The target was flagellar protein FlgN from Oscillospiraceae.

Target sequence: MEQLFRSYLELLRSIVSNLERLTKLVHRKIEVAQTDDLEALHEILNEEQALALAFRGQEQKRLNLLQELGLSEVPLGQLAAYFPAEMKDAVRQTAAELTEQYRAYRNGAQVARGILEHNLREVDRVLAALNADSTGSSAPVPQAPSAKTDFRV

Starting minibinder sequence: MEEREEELEELLEELDSLEEEYEELFEEVSSSGDGDDVDEVRLAFSLAKAMIFDEVFEYILKYIFGSV

Co-folded model of the target and the binder:
Amino acid sequence: MEQLFRSYLELLRSIVSNLERLTKLVHRKIEVAQTDDLEALHEILNEEQALALAFRGQEQKRLNLLQELGLSEVPLGQLAAYFPAEMKDAVRQTAAELTEQYRAYRNGAQVARGILEHNLREVDRVLAALNADSTGSSAPVPQAPSAKTDFRV
Amino acid sequence: MEEREEELEELLEELDSLEEEYEELFEEVSSSGDGDDVDEVRLAFSLAKAMIFDEVFEYILKYIFGSV
Repeated sequence: MEQLFRSYLELLRSIVSNLERLTKLVHRKIEVAQTDDLEALHEILNEEQALALAFRGQEQKRLNLLQELGLSEVPLGQLAAYFPAEMKDAVRQTAAELTEQYRAYRNGAQVARGILEHNLREVDRVLAALNADSTGSSAPVPQAPSAKTDFRV
Repeated sequence: MEEREEELEELLEELDSLEEEYEELFEEVSSSGDGDDVDEVRLAFSLAKAMIFDEVFEYILKYIFGSV
């Protein structure tokens, strides 16, 4: 039981670390998207793929540990109440840090989305104009993914 | 949970589908021999992939913090 609590705290700390990495990557993505640097963008995409796999694994571990602790219904901000007394301050600090880093990520991701959508529309416009010069119409059509995907209603 | 895994799998499948579309268009444009068009196709698909990854991260992270 106490080892499960320690494992959960260590996992939260690793999630904070990866979220800091993601936030820096988002800011770099904004800069690279504005310069059309394809090689740098490719490197960013490779790192995003690695981070996505890492977060997916970390979240699964987080849910499994909460299940083993019997705390699956407890929100992140309330978990410290259930931890051993000597760990409560560390859990509170780590949860606060995680929340702050998530807010920083969300702010950066909102900016990145606007810039990426704009740049994609400009590239599509150029490609459509090039096709109109030669034949009339055929858009290469990578479409920006919908933010409102209908996975489940 | 199982519902969350299905929604994430659908986003990852969308990413795979985008890769397939890219490869088809890249082959078509490359055979025409215009390097500027090839670069524009690469840029468009890279930007689209970057946007899908933003959705993947937002999806994964929102379950840690919950949504209203």

All structures and binding outcomes described here were predicted by computation, and none was measured in an assay.

The first design introduced L47→I + F57→L + I60→L into the binder. L47 had packed against target L41, N119 and L120, F57 against target L22, E48, L51, A52 and F55, and I60 against target F55. Predicted affinity was lower, and the starting sequence remained the parent sequence. No reliable binding geometry emerged, so the contacts could not explain the loss.

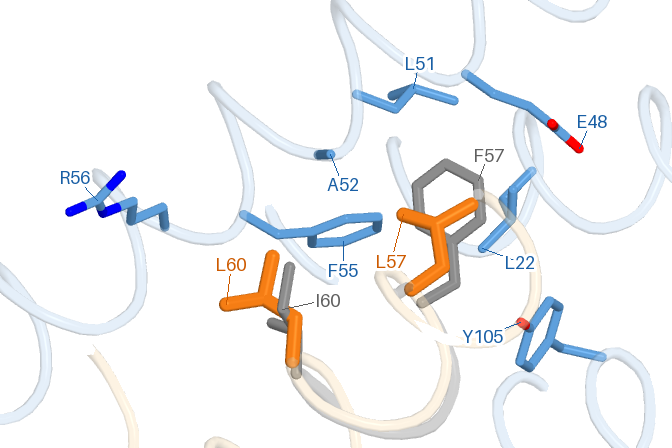
F57→L and I60→L near target L22, E48 and F55, with old side chains gray, new ones orange and target residues blue. Dashes in these pictures mark polar contacts in a single prediction; only those that persist from model to model count as bonds in the text.

L12→M + E14→Q + V68→N changed peripheral positions, of which only L12 grazed the target, at R56. The predicted effect was positive, and this became the parent sequence. Q14 brushed target K148 and binder Y63 now met target E59, while binder R4 lost its salt bridge to that glutamate. These small changes offered no clear explanation.

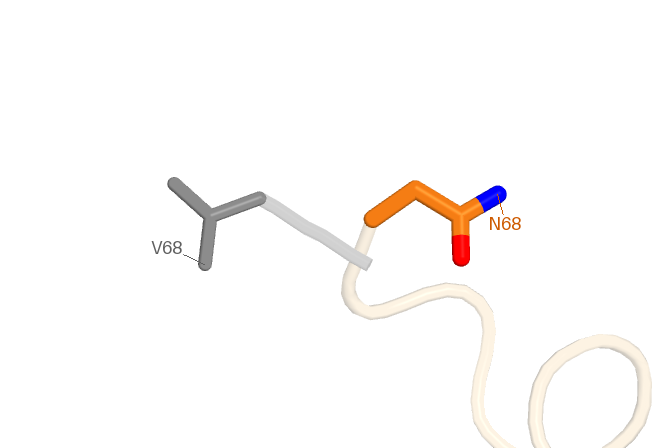
V68→N, with no target residue close enough to draw.

Next came L25→N + L43→Y + L61→V + Y63→T. L25 had made no lasting contact. L43 had lain against target D36, L38 and V123, L61 against target L19, F55, Y102 and Y105, and Y63 against target E59 and R62. Predicted affinity was lower. Y43 hydrogen-bonded to target D36 and N119, but V61 lost target F55 and Y105, and T63 kept only faint contacts. Valine may have been too short for the aromatic pocket.

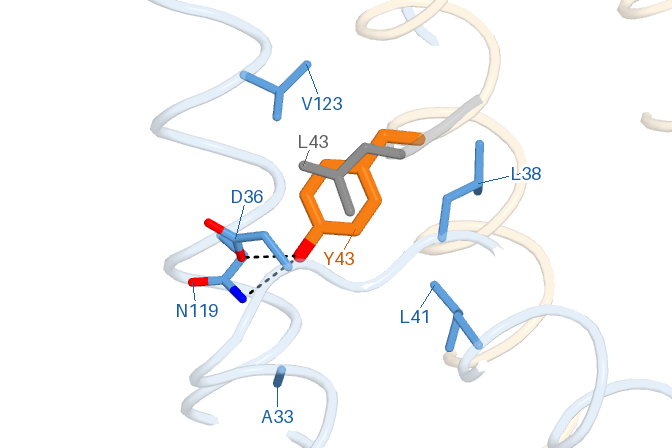
L43→Y beside target D36, L38, N119 and V123.

E28→V + F45→W + L61→T + Y63→H combined two non-contacting positions with the same pocket leucine and the tyrosine beside target E59 and R62. The predicted effect was strongly negative. No dependable complex was obtained. A short, polar threonine would be expected to suit the hydrophobic pocket poorly, although its contribution was not isolated.

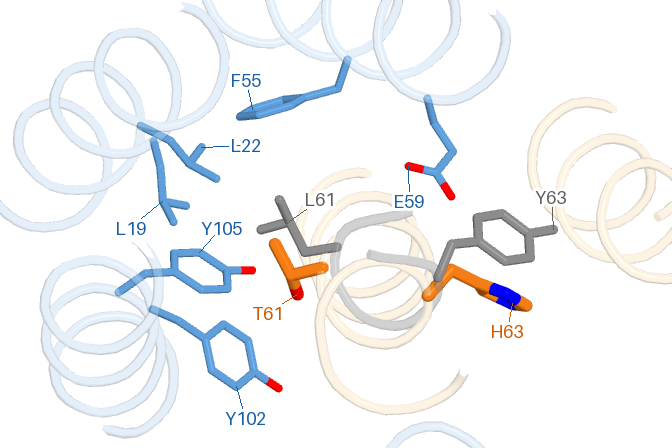
L61→T and Y63→H near target L19, F55, E59 and Y102.

In L8→I + E40→A + E58→G, the original residues had packed on target R56, packed on target V126, and skimmed target Y102, Y105 and R106, respectively. Predicted affinity was essentially unchanged, and the parent sequence was kept. I8 preserved its contact and A40 met target L127 instead, suggesting some tolerance at these sites.

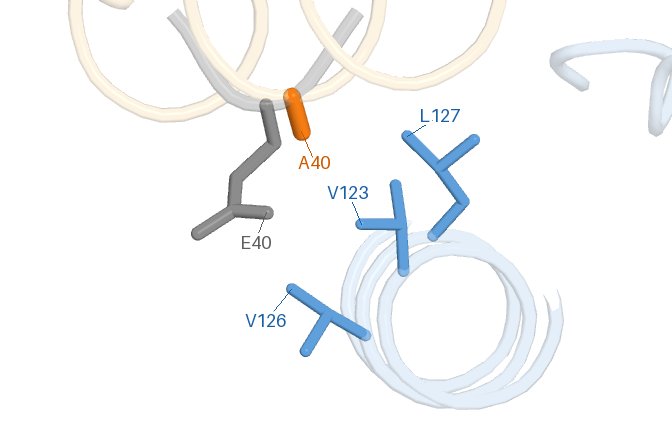
E40→A beside target V123, V126 and L127.

The following design carried A44→R + F53→L + E58→D + I60→Q. A44 had touched target V123, F53 had covered target L45, E48, Q49 and A52, E58 had made only glancing contacts, and I60 had rested on target F55 and R56. Predicted affinity was higher, and all four mutations were carried forward. R44 lay along target L120, V123 and L127 and formed a salt bridge with D124. D58 paired with target R113, Q60 hydrogen-bonded to the backbone of target A52, and L53 made lighter contact. The new polar interactions plausibly helped, with arginine's long stem also covering a hydrophobic patch.

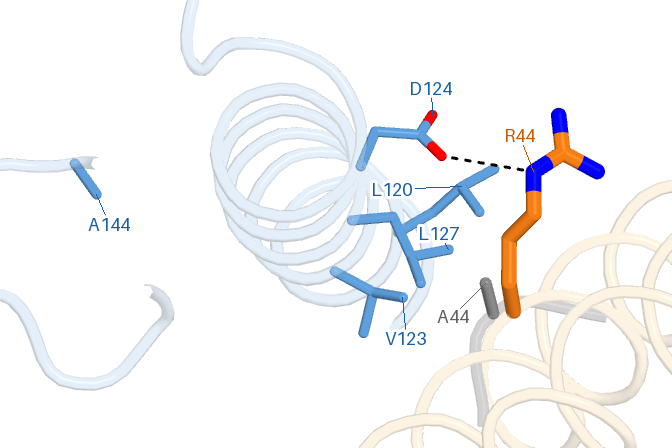
A44→R beside target L120, V123, D124 and L127.

R4→M + F57→T + D58→E + N68→M altered the salt-bridge partners of target E59 and R113, the phenylalanine lying between target L22 and F55, and the free C-terminal residue. The predicted effect was neutral, and the design was not adopted. The binder shifted, and its first helix lost contact with target R56. T57 hydrogen-bonded to target Q49, E58 kept its bridge, and M68 packed on target R62, L76 and L98, perhaps offsetting the lost ring.

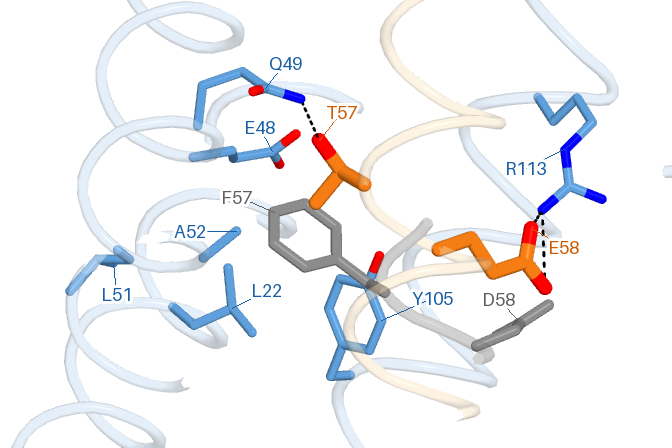
F57→T and D58→E near target E48, Q49, Y105 and R113.

Before D36→E + D37→L + A50→S, binder D36 had no stable partner, D37 lay on target L130 and A50 on target L45. This combination had higher predicted affinity and became the parent sequence. S50 hydrogen-bonded to target K29, and L37 replaced a charge with a hydrophobic side chain against target L130. Either could have contributed, while E36 remained out of contact.

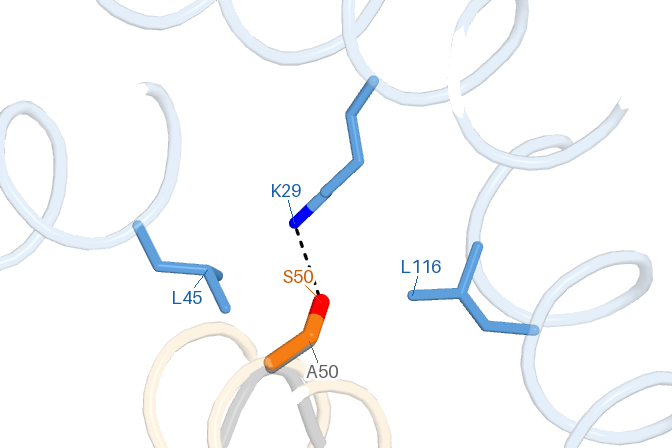
A50→S near target K29, L45 and L116.

E5→D + I52→V + F57→Y involved the salt bridge to target R56, a non-contacting isoleucine, and the ring beside target L22, L51 and F55. The predicted effect was negative. Y57 hydrogen-bonded to the backbone of target E48 and A52 but lost target L51. D5 no longer held target R56, a possible cost of the shorter side chain.

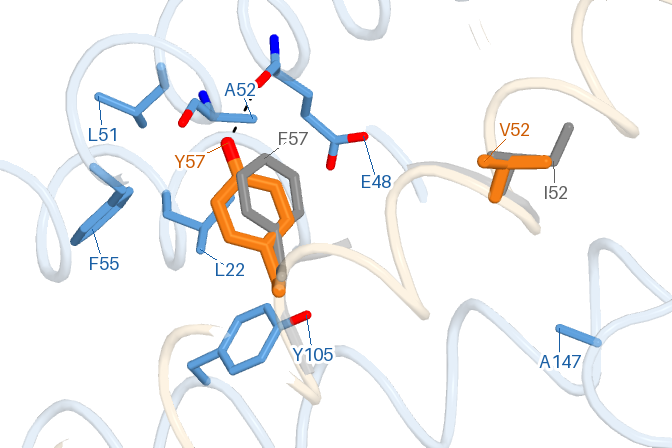
F57→Y and I52→V, shown with target L22, E48, A52 and A147.

In E19→Q + R42→Y + L43→K + A48→D, only L43 had been well engaged, with target L38 and V123. Predicted affinity stayed about level, leaving the parent sequence in place. Y42 hydrogen-bonded to target H42, and D48 touched target A147. K43 kept the leucine's packing and added a salt bridge to target D36, suggesting that a flexible, charged residue could fit here.

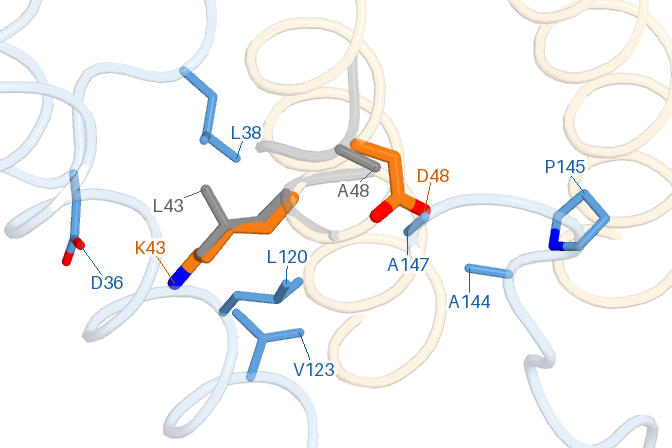
L43→K and A48→D near target D36, L38, V123 and A147.

Y22→T + D39→Y + R44→V + E55→V followed. Y22 and E55 had lacked persistent contacts, D39 had grazed target L38, and R44 had engaged target V123, D124 and L127. Predicted affinity was lower. The binder moved and Y39 hydrogen-bonded to target D36, but V44 reached only target L120, and binder L37 left target L130. Losing the arginine's reach and charge was a likely factor.

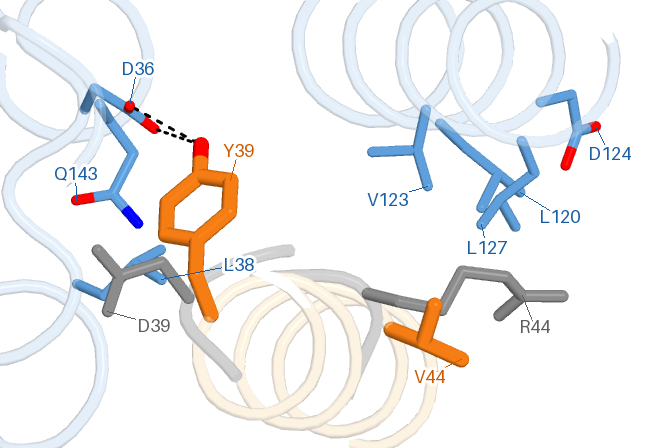
R44→V and D39→Y near target D36, L38, L120 and D124.

Q14→E + S46→L + M51→F restored the original glutamate at a non-contacting site and enlarged residues resting on target L41 (S46) and on target L116 and E117 (M51). The predicted effect was positive, making this the new parent sequence. L46 spanned target L41, H42 and L45, while F51 extended to target R113 and L120. Fuller coverage of these leucine-rich surfaces probably accounted for the gain.

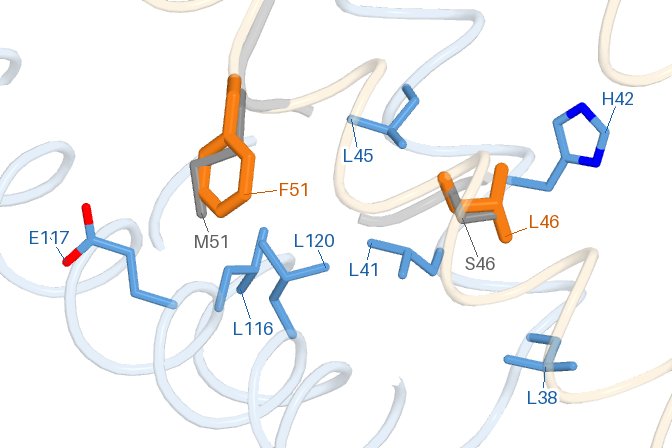
M51→F and S46→L near target L41, L45, L116 and L120.

R4→Y + V41→E + R44→Y + N68→K replaced the salt-bridge partners of target E59 and D124, a valine on target P142, and an asparagine interacting with target R62, S72 and E73. Predicted affinity was lower. Both bridges disappeared, E41 made no lasting contact, and K68 kept only target E73. Y44 still packed on target L120 and V123, hinting that bulk alone did not replace arginine.

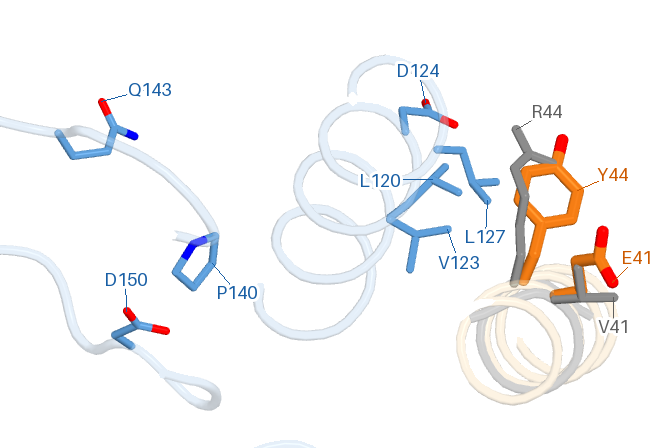
R44→Y and V41→E near target L120, V123, D124 and P140.

With E28→D + V29→F + L53→V, the residues removed had brushed target P140, touched nothing consistently, and packed on target Q49, respectively. The predicted effect was negative. F29 reached target P142, and V53 moved to target E48. The contacts gave no clear cause, though β-branched valine generally favors helices less than leucine does.

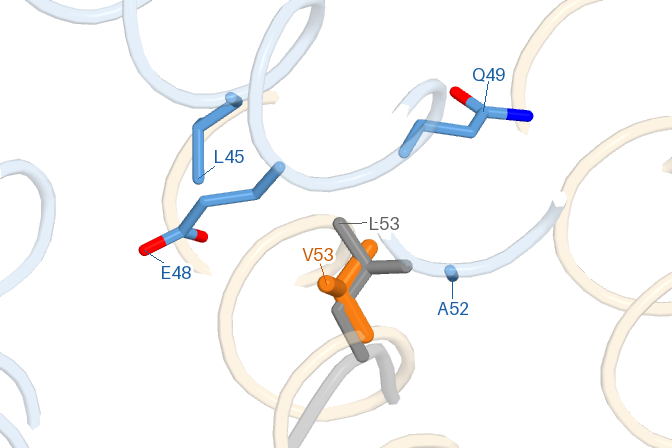
L53→V near target L45, E48, Q49 and A52.

L8→V + E21→Q + L47→Y altered contacts with target R56, with target Q143 (a faint one), and with target L116, N119 and L120. Predicted affinity was comparable to that of the parent sequence, which was retained. V8 kept its partner, and Y47 extended to target L41 and V123. The site apparently accommodated a ring, without evident benefit.

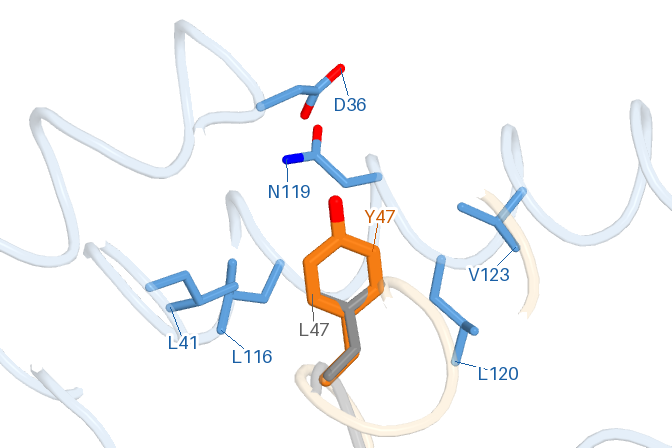
L47→Y among target L41, L116, N119, L120 and V123.

In M12→L + L43→E + A48→K + F57→Y, M12 had skimmed target R56 and A48 had been free, while L43 lay on target L38 and V123, and F57 between target L22 and F55. The predicted effect was negligible, and nothing was carried forward. E43 kept its packing despite the like charge of target D36. Y57 made the same backbone hydrogen bonds as before, suggesting that tyrosine alone did not explain the earlier loss.

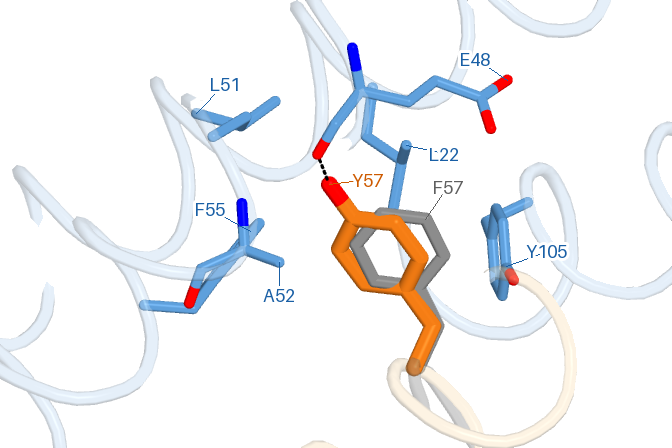
F57→Y near target L22, E48, A52 and F55.

V29→F + L43→Y + L47→I + F51→W changed a non-contacting valine and the helix face covering target L38, V123, L120 and L116. Predicted affinity was lower. Y43 moved off target V123 and hydrogen-bonded to target N119, which I47 no longer touched. W51 lost target L116 and L120, so the larger rings may have disturbed the hydrophobic fit.

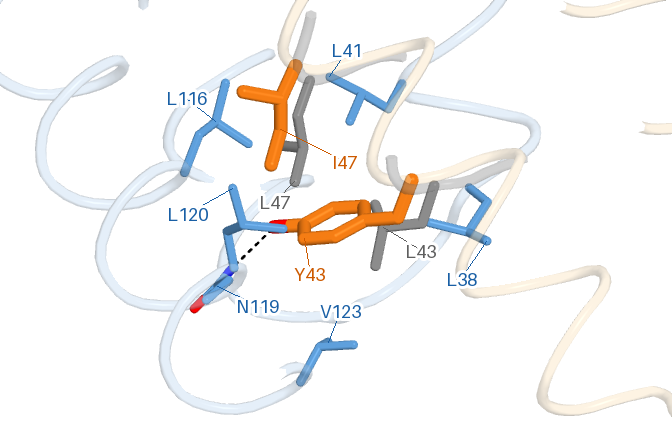
L43→Y and L47→I near target L38, L116, N119 and V123.

E21→D + L53→F + G66→P affected a light contact with target Q143, the leucine on target Q49, and a free loop glycine. The predicted effect was negative. F53 spread over target E48, Q49 and A52, but binder K49 lost its hydrogen bonds to target N46 and Q49. The ring may have crowded its neighbors, or proline may have constrained the loop.

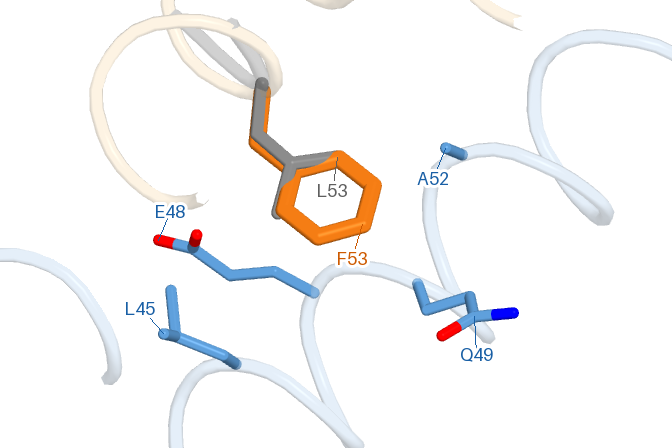
L53→F beside target L45, E48, Q49 and A52.

L43→W + K49→W + L53→R replaced the leucine on target L38 and V123, the lysine bonded to target N46 and Q49, and the leucine on target Q49. Predicted affinity was much lower. W43 lost target L38, W49 packed on target L45 without the hydrogen bonds, and R53 lay against target E48 and Q49 without a salt bridge. Excess bulk and lost polar contacts probably both contributed.

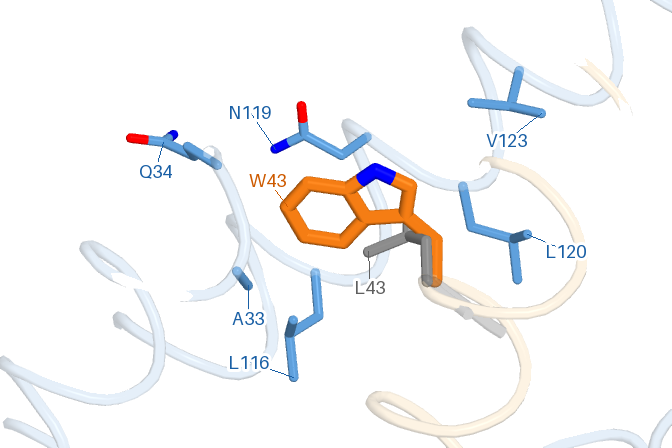
L43→W near target L116, N119 and V123, with the previous binder superimposed on the new pose.

The best design was the one produced by Q14→E + S46→L + M51→F. Relative to the start it carried L12→M + D36→E + D37→L + A44→R + S46→L + A50→S + M51→F + F53→L + E58→D + I60→Q + V68→N. Its predicted affinity was much higher, and its interface was modelled with confidence.

Final sequence: MEEREEELEELMEELDSLEEEYEELFEEVSSSGDGELVDEVRLRFLLAKSFILDEVFDYQLKYIFGSN

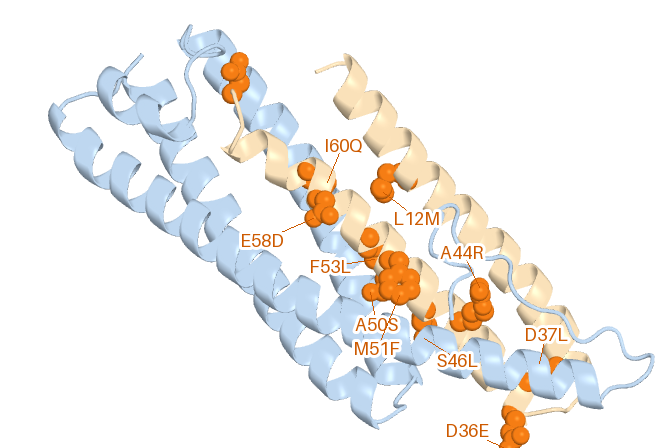
The final complex, with the target pale blue, the binder pale orange and side chains that differ from the start as orange spheres.

Overall, the predictions favored a binder whose second helix laid hydrophobic side chains along the target: L37 on target L130, L46 on target L41 and L45, L47 and F51 on target L116 and L120, and F57, L61 and F65 in the region lined by target L19, L22, F55 and Y102. Polar partners complemented this surface: R44 for target D124, S50 and D54 for target K29, K49 for target N46 and Q49, Q60 for the backbone of target A52, and first-helix glutamates for target R56.

Because mutations always came in groups, preferences at single binder positions remained inferences. Position 43 accepted leucine, lysine or glutamate, and positions 47 and 57 could take tyrosine. The predictions disfavored designs with aromatic residues at 43, isoleucine at 47, tryptophan at 49 or 51, shorter residues at 61, or replacements for R44 or L53.